# A minibinder against Protein yippee-like from Ustilaginaceae

The target was Protein yippee-like from Ustilaginaceae, possibly a single domain of it, and the binder was a helical protein of 67 residues. Every structure described here was computed, and every gain, loss or neutral effect is likewise an estimate rather than a measurement.

Target sequence: MSSVSSPASSSSSNWSSIPPSSSCAAPIVSMLDWLPESAPRYVCADCGTHLALQDELISKSFSGRDGKAYLFSSTLNTTLGAKEDRHLLTGIHTVCDLACKGCAKTLGWYYCKAWDSSQKYKEGKSIMEKVNLTKVNAW

Starting binder: MSEIIKILKEIKDVDDFFDKRDEIVKEFVKNGMPKKEAKRLVDEIAKEPVPLEENKKLVIKYFKENQ

Predicted starting complex, target first:
Amino acid sequence: MSSVSSPASSSSSNWSSIPPSSSCAAPIVSMLDWLPESAPRYVCADCGTHLALQDELISKSFSGRDGKAYLFSSTLNTTLGAKEDRHLLTGIHTVCDLACKGCAKTLGWYYCKAWDSSQKYKEGKSIMEKVNLTKVNAW
Amino acid sequence: MSEIIKILKEIKDVDDFFDKRDEIVKEFVKNGMPKKEAKRLVDEIAKEPVPLEENKKLVIKYFKENQ
């Protein structure tokens, strides 16, 4: 059944540990999803929107425009801008700007295609710049 | 060459790399690259979205090509 029970990017995660009372706060985030309080996660530094589980973090050792950037296997509560090609020292990459759904701030970018074979590991993954993130640890 | 490697060894994370761009530029200029070109290249290397050790490899690559 393609229209039922199929979760999005965090399909392996179990959200049963978070009471559904968050759904009653829909006015704040009518199109936003929450991550469980027991799971370490990254939120938007500006508005607090939940953006990614720590478990989705692949690397903290990437560069961005102004400092550290983090590579994630998936993100939550984000929107993608138009595709564009960037001509990088490591080859051409087709990317989309990645923005916070809660406040529209540009967080980083999503890799649609990496033309050089050595860079294909980035495809389907997102960079978010550290300055745009706040880490929220588990209790 | 030995000074550029010393600088790169001191870089522990991406923030260190960004902070040391001017020192790296000075080594490229000492090696014969025009200052404006060296600043542009080093900034481009620093912003290349790869793991830090790949950024360091790019510095070495372009430094050797400049010799």

The starting design lay across two target loops. Binder D13, V14, D15 and F18, around the beginning of helix 2, covered the target stretch from S63 to K68. The end of helix 3 and the following loop reached target L88, L89, T90 and W109, while the backbone of binder A46, V50 and L52 hydrogen-bonded to target S63 and S61.

Each step was compared with the reference, meaning the best design up to that point. Below, target residues are labelled as such, and all others belong to the binder.

Step 1. Given D13S, F18W and P51M, predicted binding dropped sharply, and the starting design remained the reference. No reliable pose emerged. Loop residue D13 had formed a salt bridge with target K68, F18 had covered target R65 to G67, and loop residue P51 had rested on target F62. Lost charge, added bulk or a looser loop could each have been responsible.

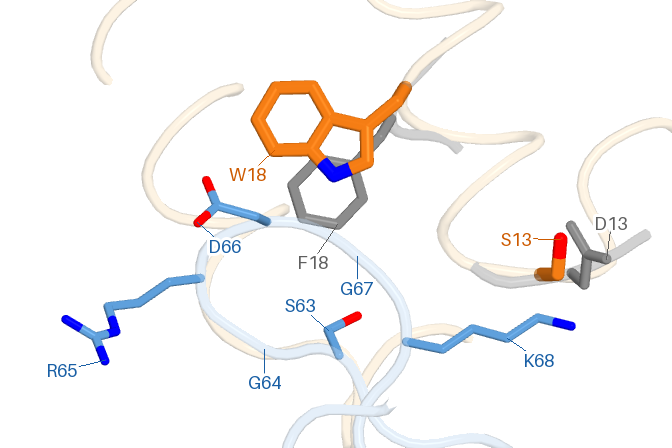
F18W and D13S overlaid on the reference pose near target S63 to K68, with old side chains gray, new ones orange and target residues blue. In every panel, a dashed line is a polar contact in that particular model; the text goes by what most predictions agree on, which may be fewer bonds.

Step 2. The computed consequence of V14A for complex formation was a loss, and it was not kept. Alanine still touched target S63, G67 and K68, but presumably filled the space less well than valine. Nearby, D13 lost its salt bridge to target K68, although D15 gained a hydrogen bond to that residue's backbone.

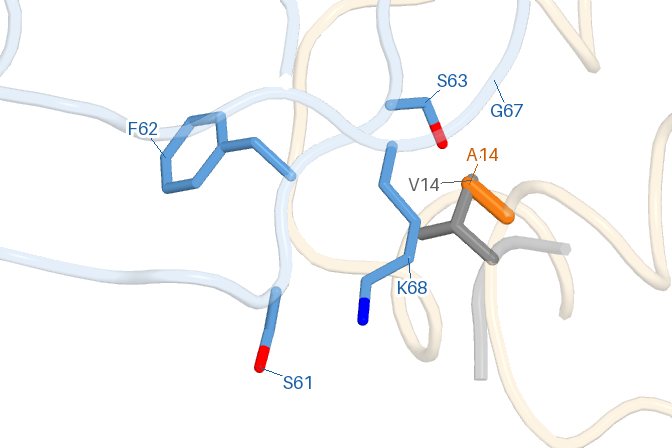
V14A beside target S63, G67 and K68.

Step 3. With the reference as the baseline, R21K, E48D and Y62I lowered predicted affinity and were discarded. In the loop after helix 3, the shorter aspartate kept glutamate's hydrogen bonds to target L89 and T90, stopped packing against target L89 and gained a backbone bond to target S63. Position 21 in helix 2 had no lasting contact, and position 62 in helix 4 only grazed target L89 either way. The cause was not isolated.

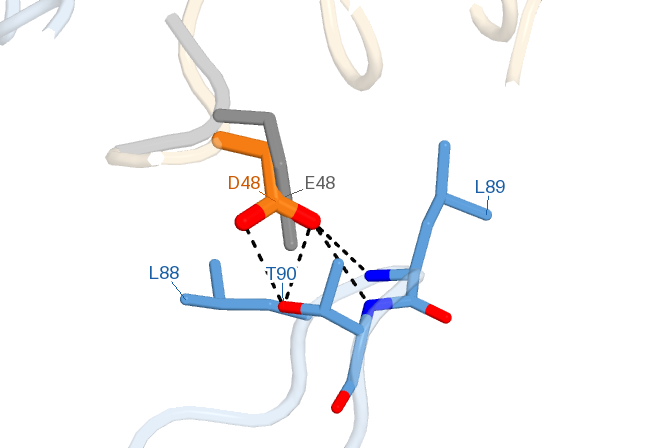
E48D beside target L88, L89 and T90.

Step 4. Given E44K, E48N and L52E, modelled binding rose, and this variant became the reference. Position 44 in helix 3 still leaned on target L89, and position 52 in helix 4 kept its backbone bond to target S61. Asparagine at 48 gave up glutamate's hydrogen bonds and touched only target L89. Removing acidic groups beside this greasy loop may have helped, though no single mutation could be credited here.

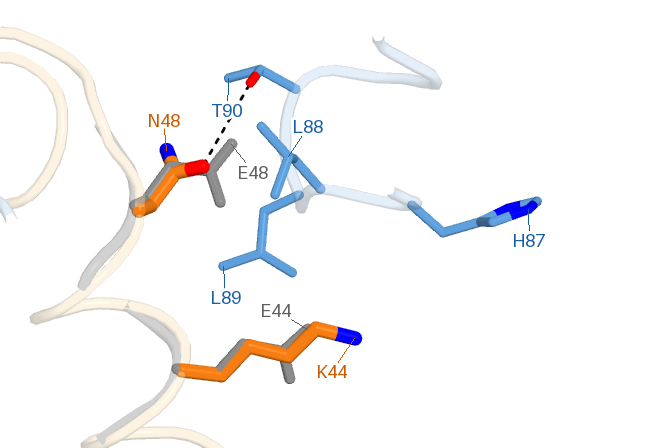
E48N and E44K beside target H87 to T90.

Step 5. For D22P, K47R and F63Y, the predicted consequence was a gain, and all three were carried forward. At the end of helix 3, arginine kept lysine's packing against target R65 and added a hydrogen bond to its backbone, a task suited to the guanidinium group. Positions 22 and 63, in helices 2 and 4, made no persistent contact, but indirect contributions remained possible.

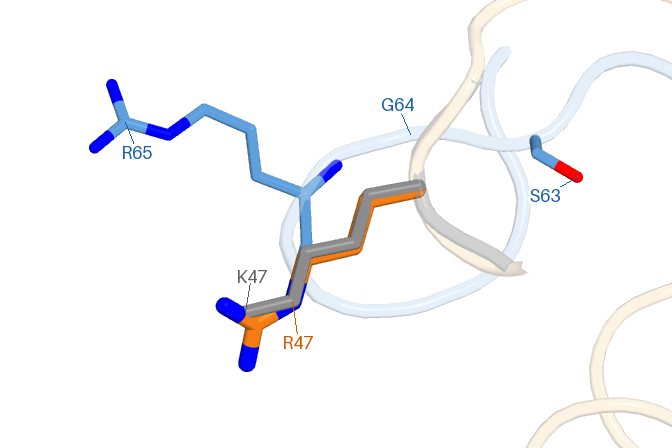
K47R beside target S63, G64 and R65.

Step 6. Against the new reference, F18M, I45M and P49S greatly lowered expected affinity and were rejected. The model could not place the variant with confidence. F18 had lain on target D66 and G67, I45 in helix 3 on target L89, and loop residue P49 on target L88 and W109. All three replacements were more flexible, which may have blurred a closely fitted surface.

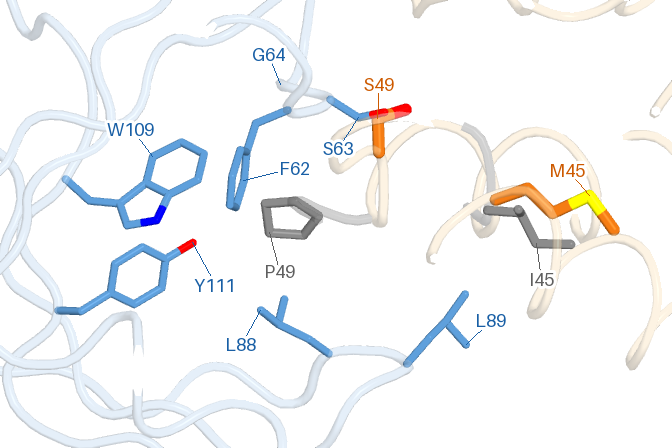
P49S and I45M overlaid on the reference pose near target L88, L89 and W109.

Step 7. With N55L in helix 4, predicted binding dropped, so asparagine stayed. Its amide had hydrogen-bonded to target S63, whereas leucine could only pack there. L58 also lost contact with target L89. New contacts from V14, D15 and N48 apparently did not compensate, suggesting that this serine was better served by a polar partner.

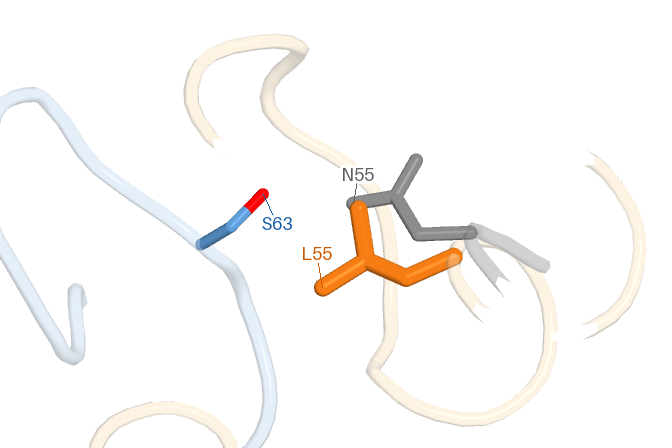
N55L beside target S63.

Step 8. V14L, P51R and E52T brought a large computed loss and were not retained. With no dependable pose, only the old contacts offered clues: V14 against target S63, G67 and K68, P51 against target F62, and the backbone of E52 against target S61. Leucine may have crowded the first site, or arginine may have poorly replaced a compact ring on an aromatic surface.

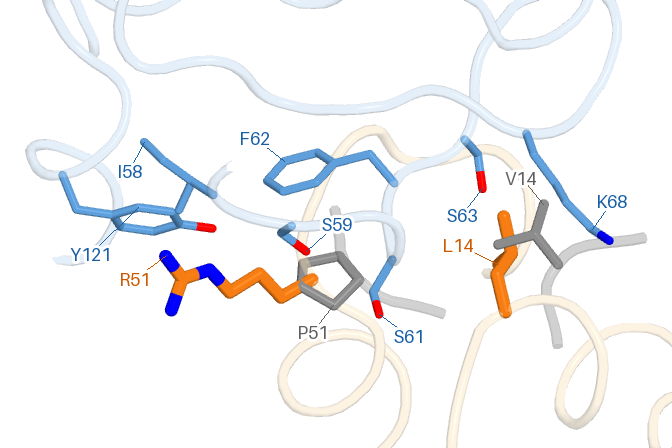
V14L and P51R near target S61, F62, S63 and K68.

Step 9. Relative to the reference, E52L kept predicted affinity at about baseline, and E52 remained. Both residues made the same backbone-to-backbone hydrogen bond with target S61, which needs no particular side chain. This reversal suggested that L52E had contributed little in step 4.

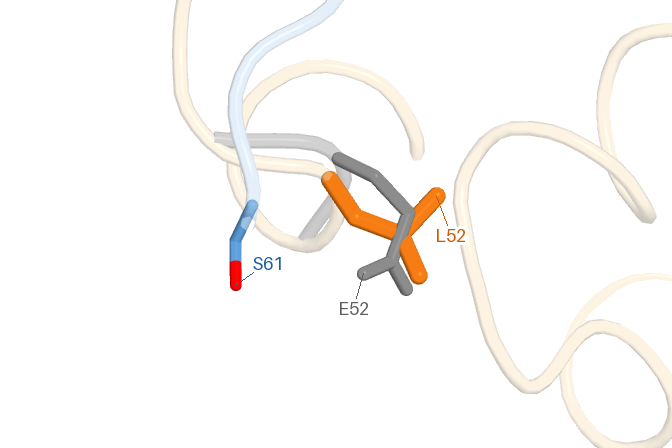
E52L beside target S61.

Step 10. Given K44R, I45V and E54R, modelled binding fell steeply, and the reference stood. No convincing complex was found. K44 and I45 had both packed against target L89, while E54 in helix 4 had only brushed target Q119 and Y121. Valine may have covered the leucine less fully, but the two arginines could not be excluded as causes.

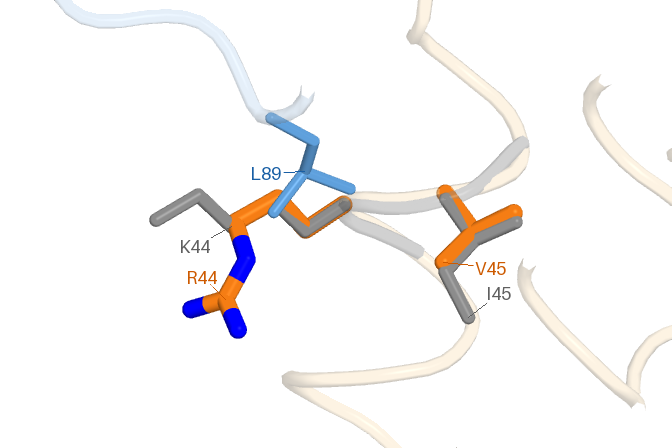
K44R and I45V overlaid on the reference pose beside target L89.

Step 11. The predicted consequence of N48D, P49D and N55K was a large loss, and none was adopted. D48 hydrogen-bonded to target L89 and T90, D49 added a salt bridge to target R86 and packing on target Y111, and K55 still bonded to target S63. However, V14 and F18 lost contact with target G67, and R47 stopped packing on target R65. Two acids against a largely hydrophobic patch may have cost more than their bonds returned.

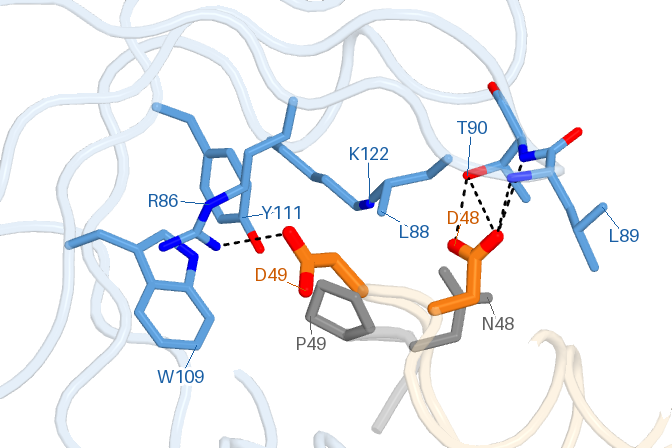
P49D and N48D near target R86, L88, L89, T90 and W109.

Step 12. Compared with the reference, V14L, R47Y and L58F markedly lowered computed affinity and were set aside. The pose became uncertain. Tyrosine could not be expected to reproduce arginine's bond to the backbone of target R65, and phenylalanine added bulk where L58 in helix 4 had met target L89. As in step 8, crowding at position 14 was plausible but unproven.

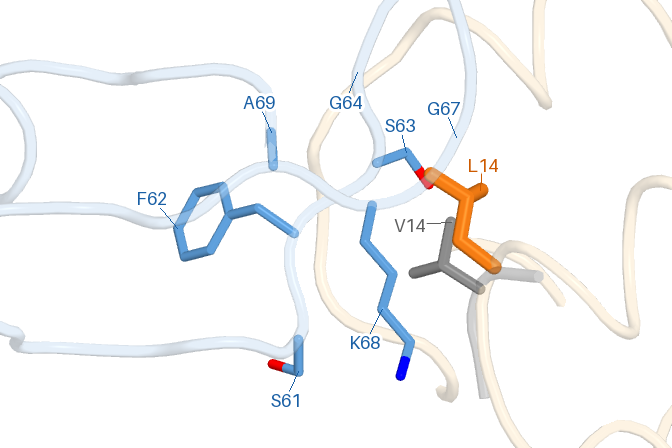
V14L overlaid on the reference pose near target S63, G67 and K68.

Step 13. With K44E, R47K and N48E, predicted binding dropped heavily, leaving the reference unchanged. All three restored starting residues. E44 still touched target L89, K47 packed on target R65 without arginine's hydrogen bond, and E48 recovered its packing on target L88 and T90 and its bonds to target L89 and T90.

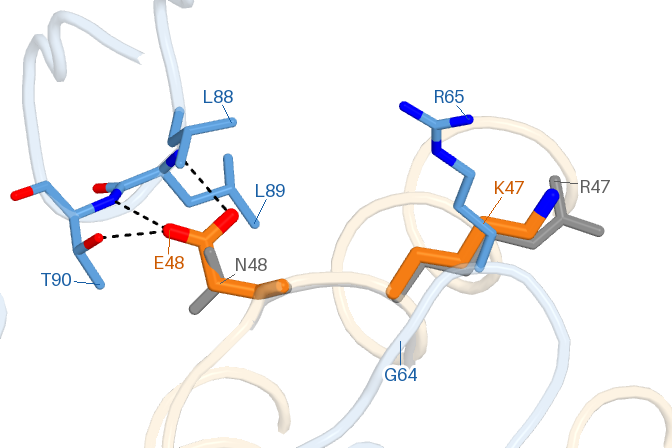
N48E and R47K near target R65, L88, L89 and T90.

Step 14. For N48E alone, the modelled consequence was a large loss, and asparagine was retained. Glutamate again hydrogen-bonded to target L89 and T90, and D15 gained a bond to the backbone of target K68, but L58 lost its contact with target L89. Stripping water from a carboxylate without a countercharge is costly, which may explain why these extra bonds did not pay. That reading also fitted steps 4, 11 and 13.

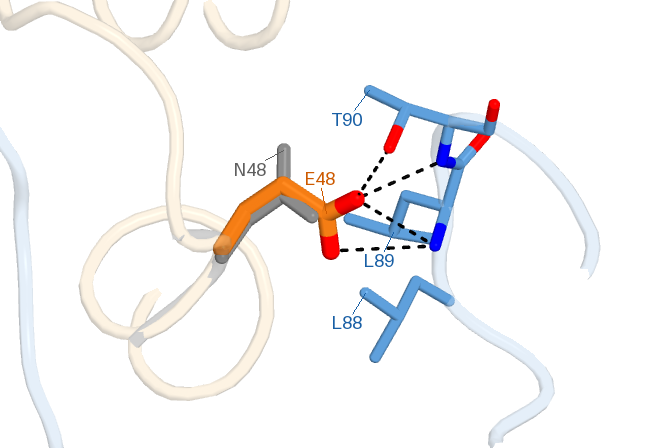
N48E beside target L88, L89 and T90.

Step 15. From the same baseline, V14P, D15W and R47Q strongly lowered expected affinity and were dropped. No pose was trustworthy. Proline may have altered the beginning of helix 2, tryptophan replaced an acid beside the positive target K68, and glutamine shortened the reach toward target R65. These effects could not be separated.

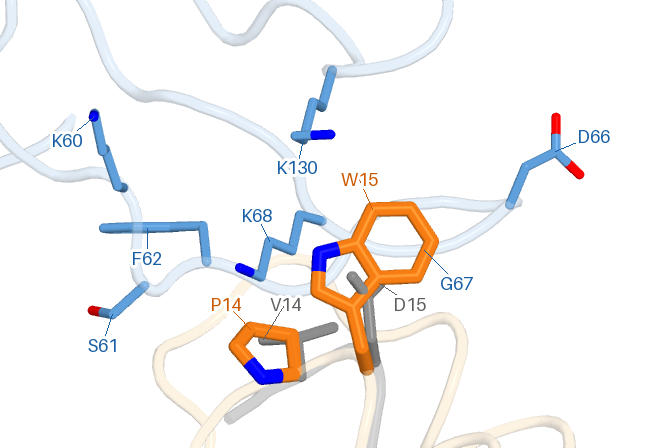
V14P and D15W overlaid on the reference pose near target D66, G67 and K68.

Step 16. Given P49I, E54Q and L58F, predicted binding fell far, and the reference was kept. The variant had no well-defined placement. P49 had packed against target L88 and W109 while its backbone bonded to target K122, and isoleucine may have held that shape less firmly. Extra bulk at 58 beside target L89 was another candidate, while E54 had scarcely been in contact.

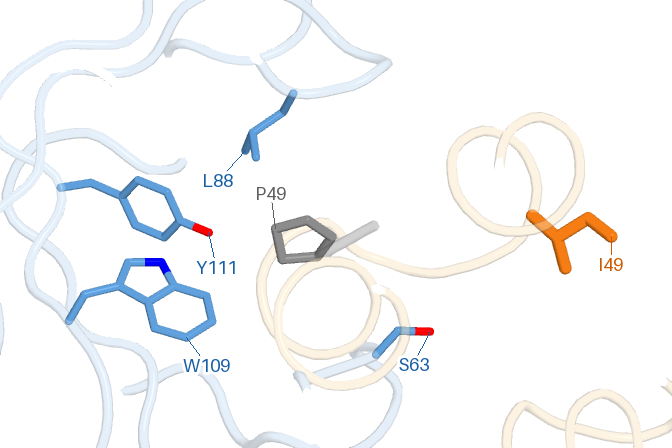
P49I overlaid on the reference pose near target L88, W109 and Y111.

Step 17. The computed consequence of F18S was a large loss, so phenylalanine stayed. This one mutation was enough to leave the pose unresolved. The ring had lain over target D66 and G67, where glycine exposes the backbone to a flat partner. A small polar serine probably could not supply that cover.

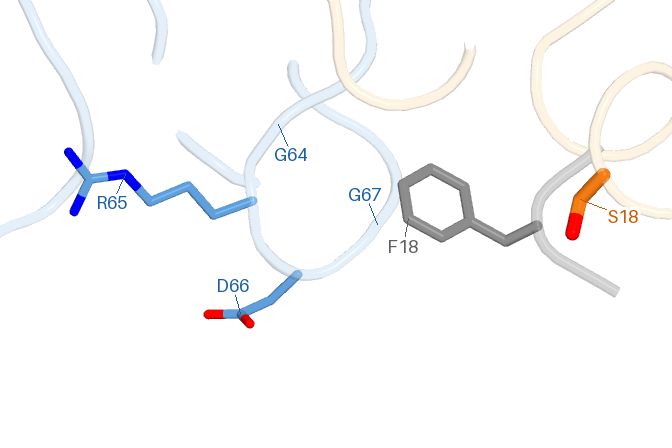
F18S beside target R65, D66 and G67.

Step 18. With the reference as the baseline, F17L raised predicted affinity and was carried forward. F17 in helix 2 had made no regular target contact, and leucine only skimmed target S63. D15, however, gained a salt bridge to target K68. The smaller side chain may have let the helix settle more favorably, since its own contact explained little.

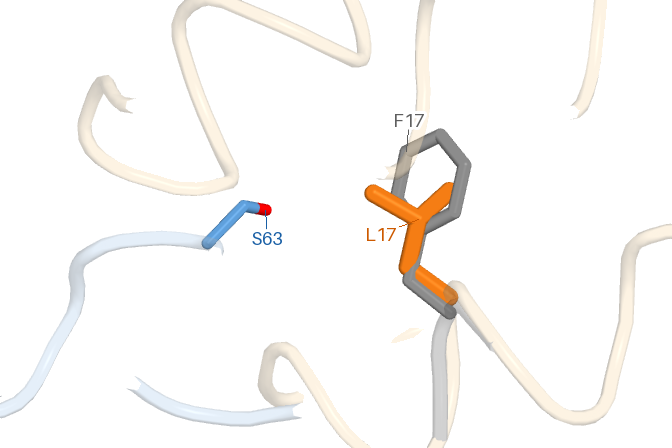
F17L beside target S63.

The best design overall came from step 18 and carried F17L, D22P, E44K, K47R, E48N, L52E and F63Y. Its modelled interface was confident, and its predicted binding was far better than that of the start.

Final binder: MSEIIKILKEIKDVDDLFDKRPEIVKEFVKNGMPKKEAKRLVDKIARNPVPEEENKKLVIKYYKENQ

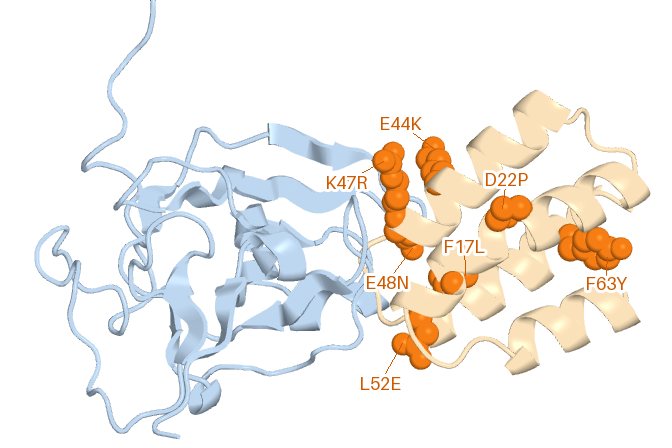
The final complex, with the target pale blue, the binder pale orange and side chains that differ from the start shown as orange spheres.

Along the target stretch from S61 to K68, the predictions favored valine over alanine at 14, an aromatic ring over serine at 18, and asparagine over leucine at 55. Leucine was preferred to phenylalanine at 17. The best model also placed D13 and D15 against target K68, and R47 against the backbone of target R65 and the charge of target D66. Backbone bonds from 46, 50 and 52 aligned the binder, with either glutamate or leucine tolerated at 52.

At target L88, L89 and W109, the predictions favored close packing and a neutral asparagine at 48. K44, I45, L58 and Y62 surrounded target L89, while P49 rested on target L88 and W109 and P51 on target F62. The preferences at these six positions were less certain, because they were only changed in combination. The clearest things to avoid, by these predictions, were glutamate at 48 despite its hydrogen bonds, trimming the side chains at 14 or 18, and replacing the polar partner of target S63 at 55 with a greasy one.